Mutations in a minibinder against a YolD-like protein

The site on this YolD-like family protein from Brevibacillus posed a mixed chemical problem. Aromatic rings and acidic side chains shared one helical face, beside strands bearing both an isoleucine and an arginine. A 73-residue minibinder had to cover the hydrophobic groups while accommodating the charges among them. All structures and binding changes described here came from computation, and none was measured.

Target sequence: MNADEGLAERPVVDEIDYDENCFRIYDATQYDYAISVTWFREISAGRGVFETAWGSVKQIDADERRFLLVSDCDSVWIQIEDVVRVTKSYTG

Starting binder sequence: MKKLIKRIRRLIYHFGKFDPEMREKRRIYVPILAFGEEEKISEETLEELFEKLKKKAEESEEHREIFEKIISQ

This is the structural model for those sequences.
């Protein structure tokens, strides 16, 4: 098999960024504002793609270490350890 | 223990909106307590945090209103 062209390596997120991402996601559950989340989705053996979605955080599942990001048309469960970046929508 | 963890998380978060000391602690403890990493914190430390939060509620009306709301839940 040739290289998985267009696939990226699983990123390393340092502890400071991880803590900030967690806080931003938790903070978003306390208010009704949207965030933009970029996360890594594995495709093949530690390699994958970065996904970005915009929505509200409706649920945090601490036991499974994931959160539910909901937009008007869709929802997705995202594992907290896969999150690379969280940015706040400035409308709120 | 889960009830205490939830109470501490909520108290630190909400006090942190106006209390500079709790705003600093919020950055440390809310990630741990919200995402299932509470084993990183000893029971003794949790009890000390709760006593500190309770003391702030005894010293300030703003803290007290929040404290009583959260504890009643």

In the starting model, the binder's first helix presented Arg9, Tyr13 and Lys17 to the target's helical face. Its second helix contributed Arg26, Arg27, Val30, Pro31 and Ala34, and the following loop added Phe35 and Glu37. Every mutation below was made in the binder, and each mutant was compared with the current lead, initially this design.

H14E+E37G decreased predicted affinity. His14 had only grazed target Gln30, but Glu37 had formed a hydrogen bond to target Tyr18 and a salt bridge to target Arg65. Glycine can supply neither, which may explain why the mutant could not be placed reliably, although the new acid at position 14 could also have contributed.

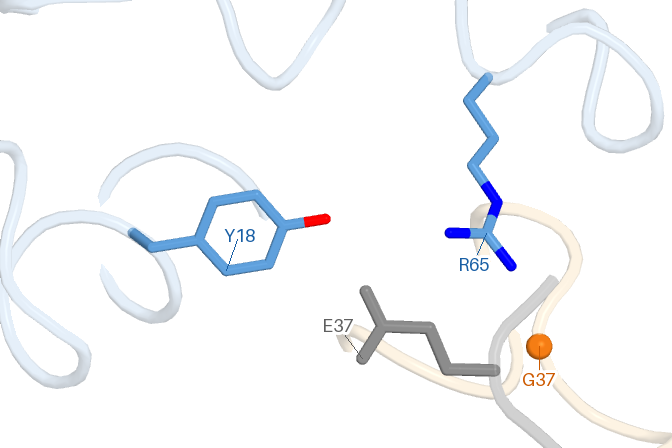
E37G near target Tyr18 and Arg65, with the old side chain in gray, the new one in orange and target residues in blue. These views use one predicted model apiece and draw its polar contacts as dashes; a bond that most other predictions lack is treated as absent in the text.

A34L scored far below the lead in predicted binding. Ala34 had rested against target Tyr26, and with leucine there the binding mode became uncertain. The larger side chain probably did not fit where a methyl group had sufficed.

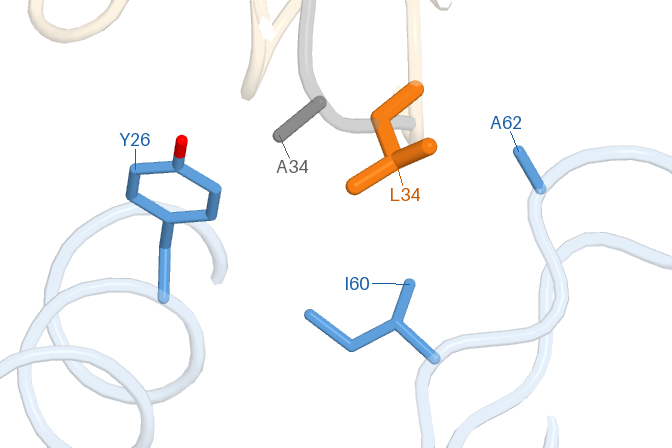
A34L with target Tyr26, Ile60 and Ala62.

For R10H+R27E, the predicted effect was negative. Arg10 had been at the fringe of target Tyr26, while Arg27 had paired with target Glu20. No dependable complex emerged. Replacing a salt bridge with two facing acids was the likelier cause, though the mutations were not separated.

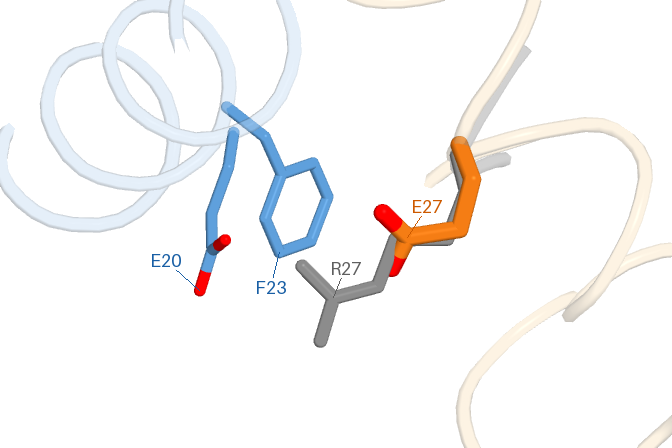
R27E with target Glu20 and Phe23.

R10K+I28K increased predicted affinity and became the current lead. Lys10 brushed target Tyr26 as arginine had, and position 28 made no consistent target contact before or after. The added positive charge might have suited this acidic target, but the contacts did not explain the gain.

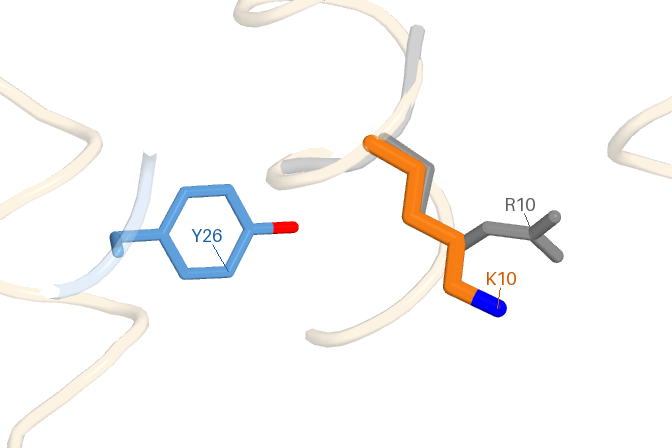
R10K beside target Tyr26.

With Y13H+R26Y, predicted affinity decreased sharply. Tyr13 had lain against target Phe23, Tyr26, Asp27 and Gln30, also hydrogen bonding to Asp27, and the binder's Arg26 had leaned on target Phe23. The mutant had no well-defined placement. Histidine's smaller, more polar ring may have covered this patch poorly, but the new tyrosine could have interfered too.

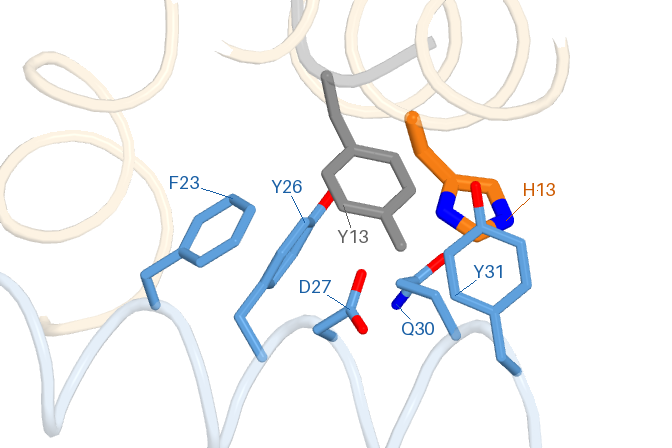
Y13H among target Phe23, Tyr26, Asp27, Gln30 and Tyr31.

R26A+F35L had a strongly negative predicted effect. Alanine removed most of the side chain that had met target Phe23. Phe35 had nestled among target Cys22, Ile25, Ile60 and Ile80, with its backbone hydrogen bonded to target Arg65. Leucine might have underfilled that hydrophobic pocket, but the modelled complex was too uncertain to tell.

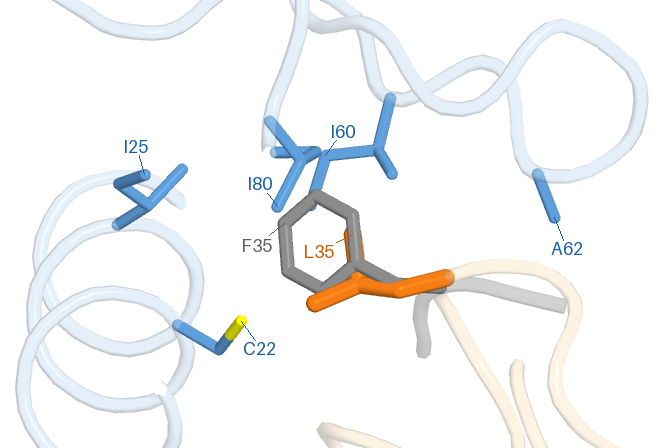
F35L with target Cys22, Ile25, Ile60, Ala62 and Ile80.

Predicted affinity decreased steeply for V30K+E37Q. Val30 had touched the rings of target Phe23 and Tyr26, a poor setting for a lysine charge. Glutamine at position 37 could still form hydrogen bonds but not the salt bridge to target Arg65. Either change could account for the lack of a convincing complex.

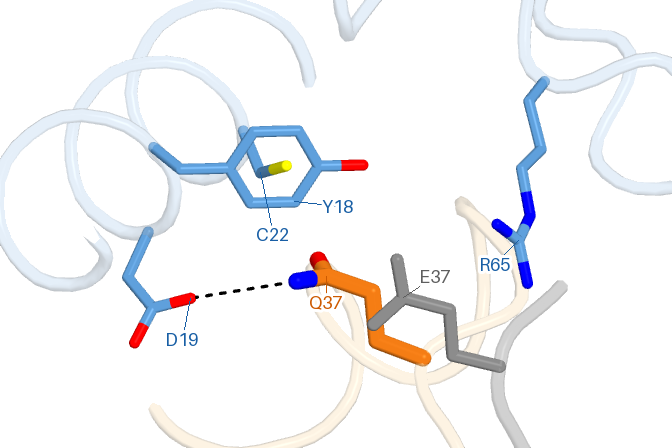
E37Q with target Tyr18, Asp19, Cys22 and Arg65.

Y13F scored far below the lead in the predictions. It kept the ring but removed the hydroxyl, and with it the side chain's ability to hydrogen bond to target Asp27. The binder's position became uncertain, suggesting that the hydroxyl had mattered in this particular sequence.

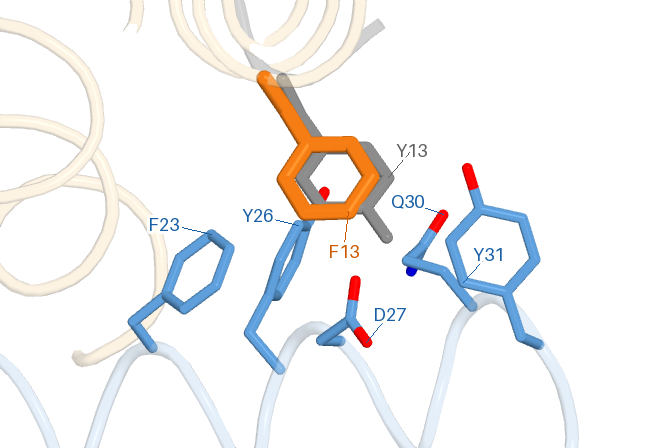
Y13F among target Phe23, Tyr26, Asp27, Gln30 and Tyr31.

The predicted effect of Y13R+F35I was strongly negative, and no reliable arrangement was found. One ring had covered the target's helical face and the other had occupied the pocket by target Ile60. Flexible arginine and branched isoleucine probably reproduced neither flat surface well.

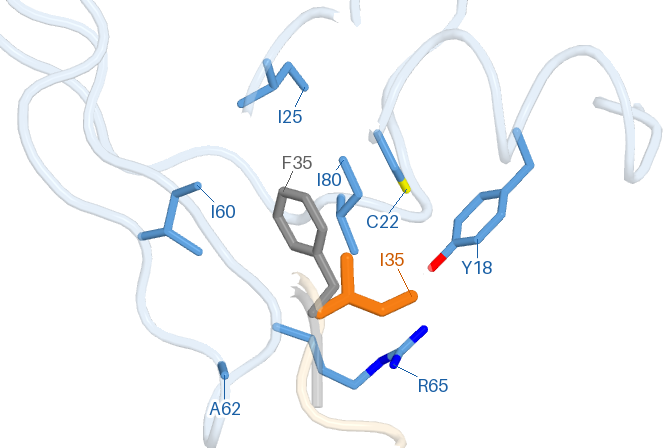
F35I laid onto the earlier design's pose, with target Tyr18, Cys22, Ile25, Ile60, Ala62, Arg65 and Ile80.

Y13K greatly decreased predicted affinity. Lysine could in principle have paired with target Asp27, but the mutant settled into no clear orientation. A charge was apparently no substitute for a ring lying against target Phe23 and Tyr26.

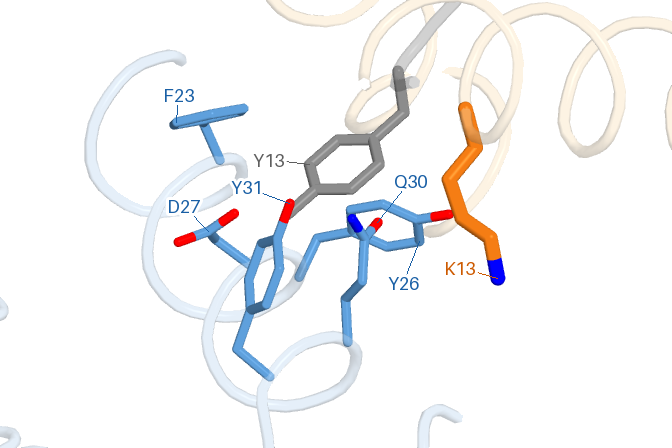
Y13K among target Phe23, Tyr26, Asp27, Gln30 and Tyr31.

For F35K, predicted binding scored far below the lead. Phenylalanine had been surrounded by the target's cysteine and isoleucines, and the lysine mutant could not be positioned with any certainty. Burying a charge there, near the positive target Arg65, would be expected to be costly.

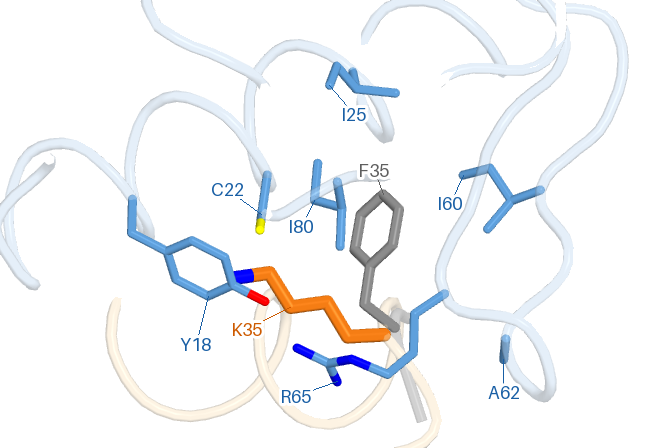
F35K laid onto the earlier design's pose, with target Tyr18, Cys22, Ile25, Ile60, Ala62, Arg65 and Ile80.

R27M+A34N brought a large decrease in predicted affinity and left the binding mode unresolved. Methionine could not keep the salt bridge to target Glu20. Asparagine, like leucine earlier, added bulk where Ala34 had met target Tyr26, consistent with limited room there.

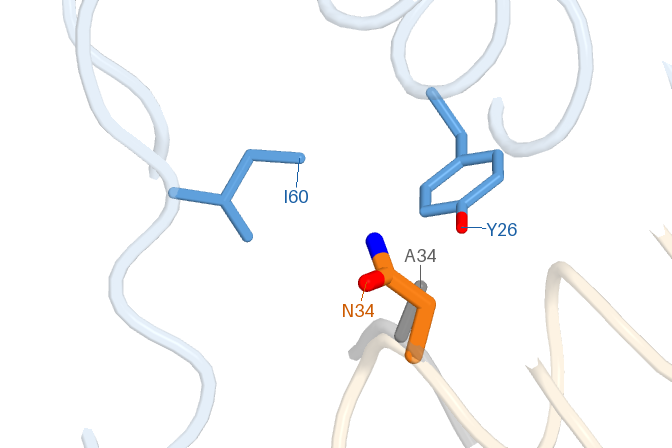
A34N with target Tyr26 and Ile60.

V30H+E37D also had a strongly negative predicted effect. Histidine put a polar ring where valine had met target Phe23 and Tyr26. Aspartate kept the charge at position 37 but, being shorter, may not have reached both target Tyr18 and Arg65. Without a trustworthy complex, the two effects could not be distinguished.

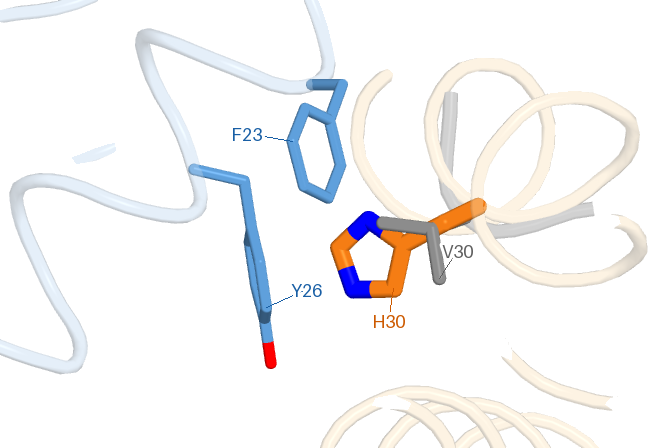
V30H with target Phe23 and Tyr26.

With R26S, predicted affinity increased, and this mutant became the current lead. Serine kept only a glancing contact with target Phe23, while the binder's Lys17 gained a salt bridge to target Asp27. Removing the long arginine may have let the helices seat better. It also suggested that F35L had been the more harmful half of R26A+F35L, though alanine was never tested alone.

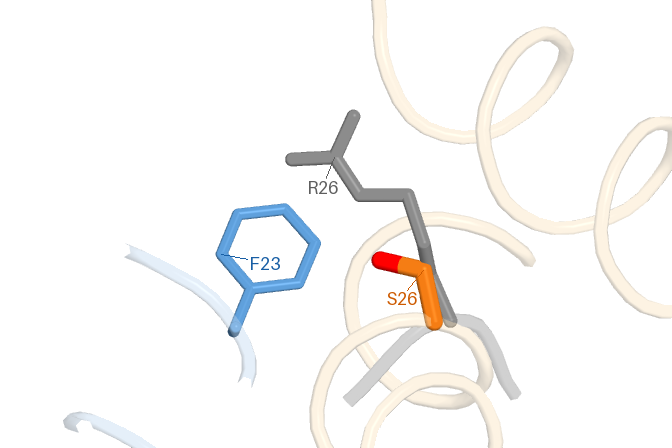
R26S beside target Phe23.

E37K scored far below the new lead in predicted binding. Lysine still touched target Tyr18 and Arg65, but the hydrogen bond and salt bridge were gone, and its positive charge sat close to the arginine's. Attraction had probably turned into repulsion.

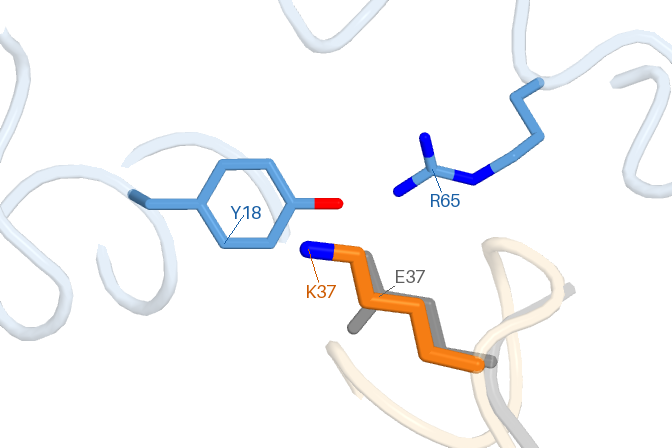
E37K with target Tyr18 and Arg65.

Predicted affinity decreased greatly with Y13F+K17R. The binder shifted, so that Phe13 met target Tyr26 and Ile60, and Arg17 lay against target Gln30 instead of pairing with Asp27. The binder's Arg9 and Ala34 lost their hold on target Tyr26. New links, from binder Ile12 to target Tyr26 and from binder Arg23 to target Tyr26 and Asp27, evidently did not compensate.

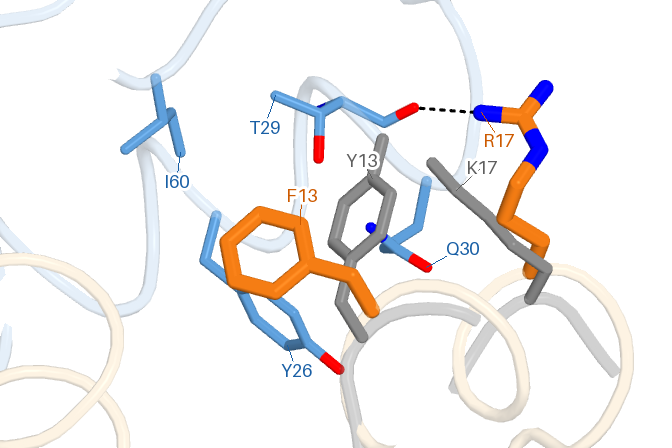
Y13F+K17R with the old binder laid onto the new pose, showing target Tyr26, Thr29, Gln30 and Ile60.

R9A+Y13F had a positive predicted effect and became the current lead. Alanine gave up Arg9's hydrogen bond and most of its contact with target Tyr26. Phe13 lost the hydrogen bond to target Asp27 but kept tyrosine's other neighbors and reached target Tyr31. The binder's His14 gained a hydrogen bond to target Gln30, and its Phe35 now touched target Tyr26.

The hydroxyl at position 13 was therefore dispensable in this setting. Perhaps trimming Arg9 let the rings settle differently while Lys17 satisfied target Asp27. Neither mutation was tested alone on the Ser26 lead, so the gain belonged to the pair.

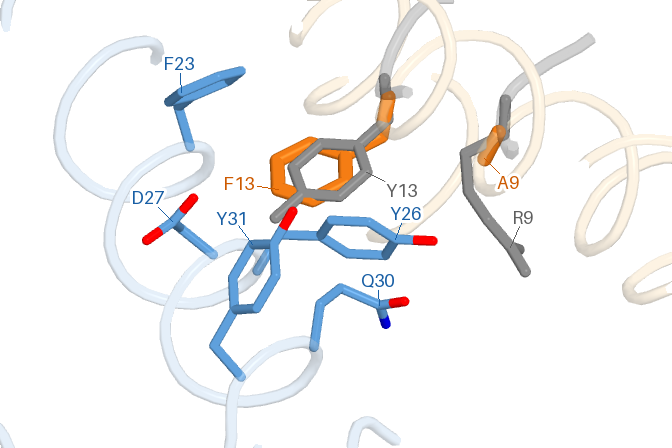
R9A+Y13F with target Phe23, Tyr26, Asp27, Gln30 and Tyr31.

K17R scored far below that lead in the predictions. Arginine kept the salt bridge to target Asp27 and added a hydrogen bond to target Tyr31, and the binder's second helix gained contacts with target Phe23 and Glu20. However, binder Lys2 lost target Asp63, His14 lost target Gln30, and Phe35 lost target Ile25. The bulkier group may have disturbed the wider fit, although the contacts only partly explained so large a decrease.

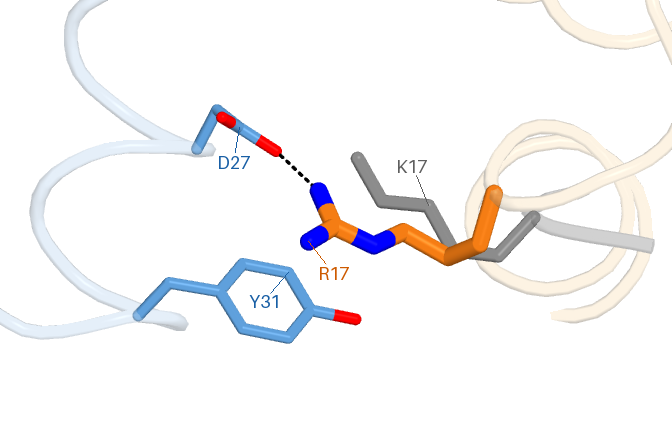
K17R with target Asp27 and Tyr31.

The best design overall carried R9A+R10K+Y13F+R26S+I28K. Its predicted binding scored far above the start, with a confidently modelled interface.

Final binder sequence: MKKLIKRIAKLIFHFGKFDPEMREKSRKYVPILAFGEEEKISEETLEELFEKLKKKAEESEEHREIFEKIISQ

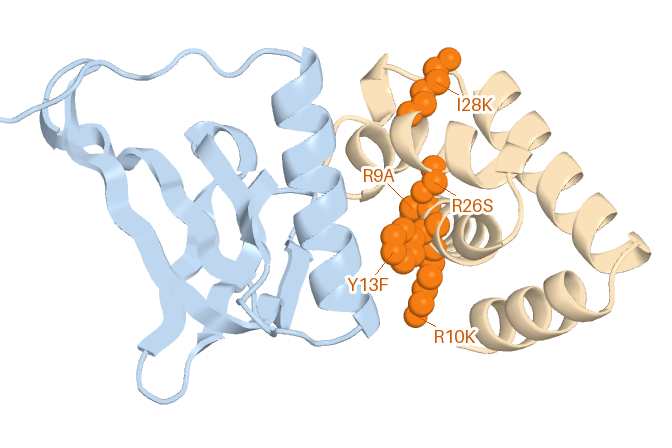
The final complex, with the target in pale blue, the binder in pale orange and the side chains that differ from the start as orange spheres.

The predictions favored two aromatic anchors on the binder: phenylalanine at position 35 in the target's Cys22, Ile25, Ile60 and Ile80 pocket, and a six-membered ring at position 13 across target Phe23 and Tyr26. Tyrosine served at 13, and phenylalanine was favored only alongside Ala9 and Ser26. Between the anchors lay compact, nonpolar Val30, Pro31 and Ala34, although the proline was never varied and the valine only in double mutants.

Around this core, the favored design matched charges: binder Glu37 with target Arg65, Lys17 with target Asp27, Arg27 with target Glu20, and Lys2 with target Asp63. Serine was preferred to arginine at binder position 26. The predictions argued against lysine at either anchor, extra bulk at 34, a positive charge at 37, and arginine in place of Lys17.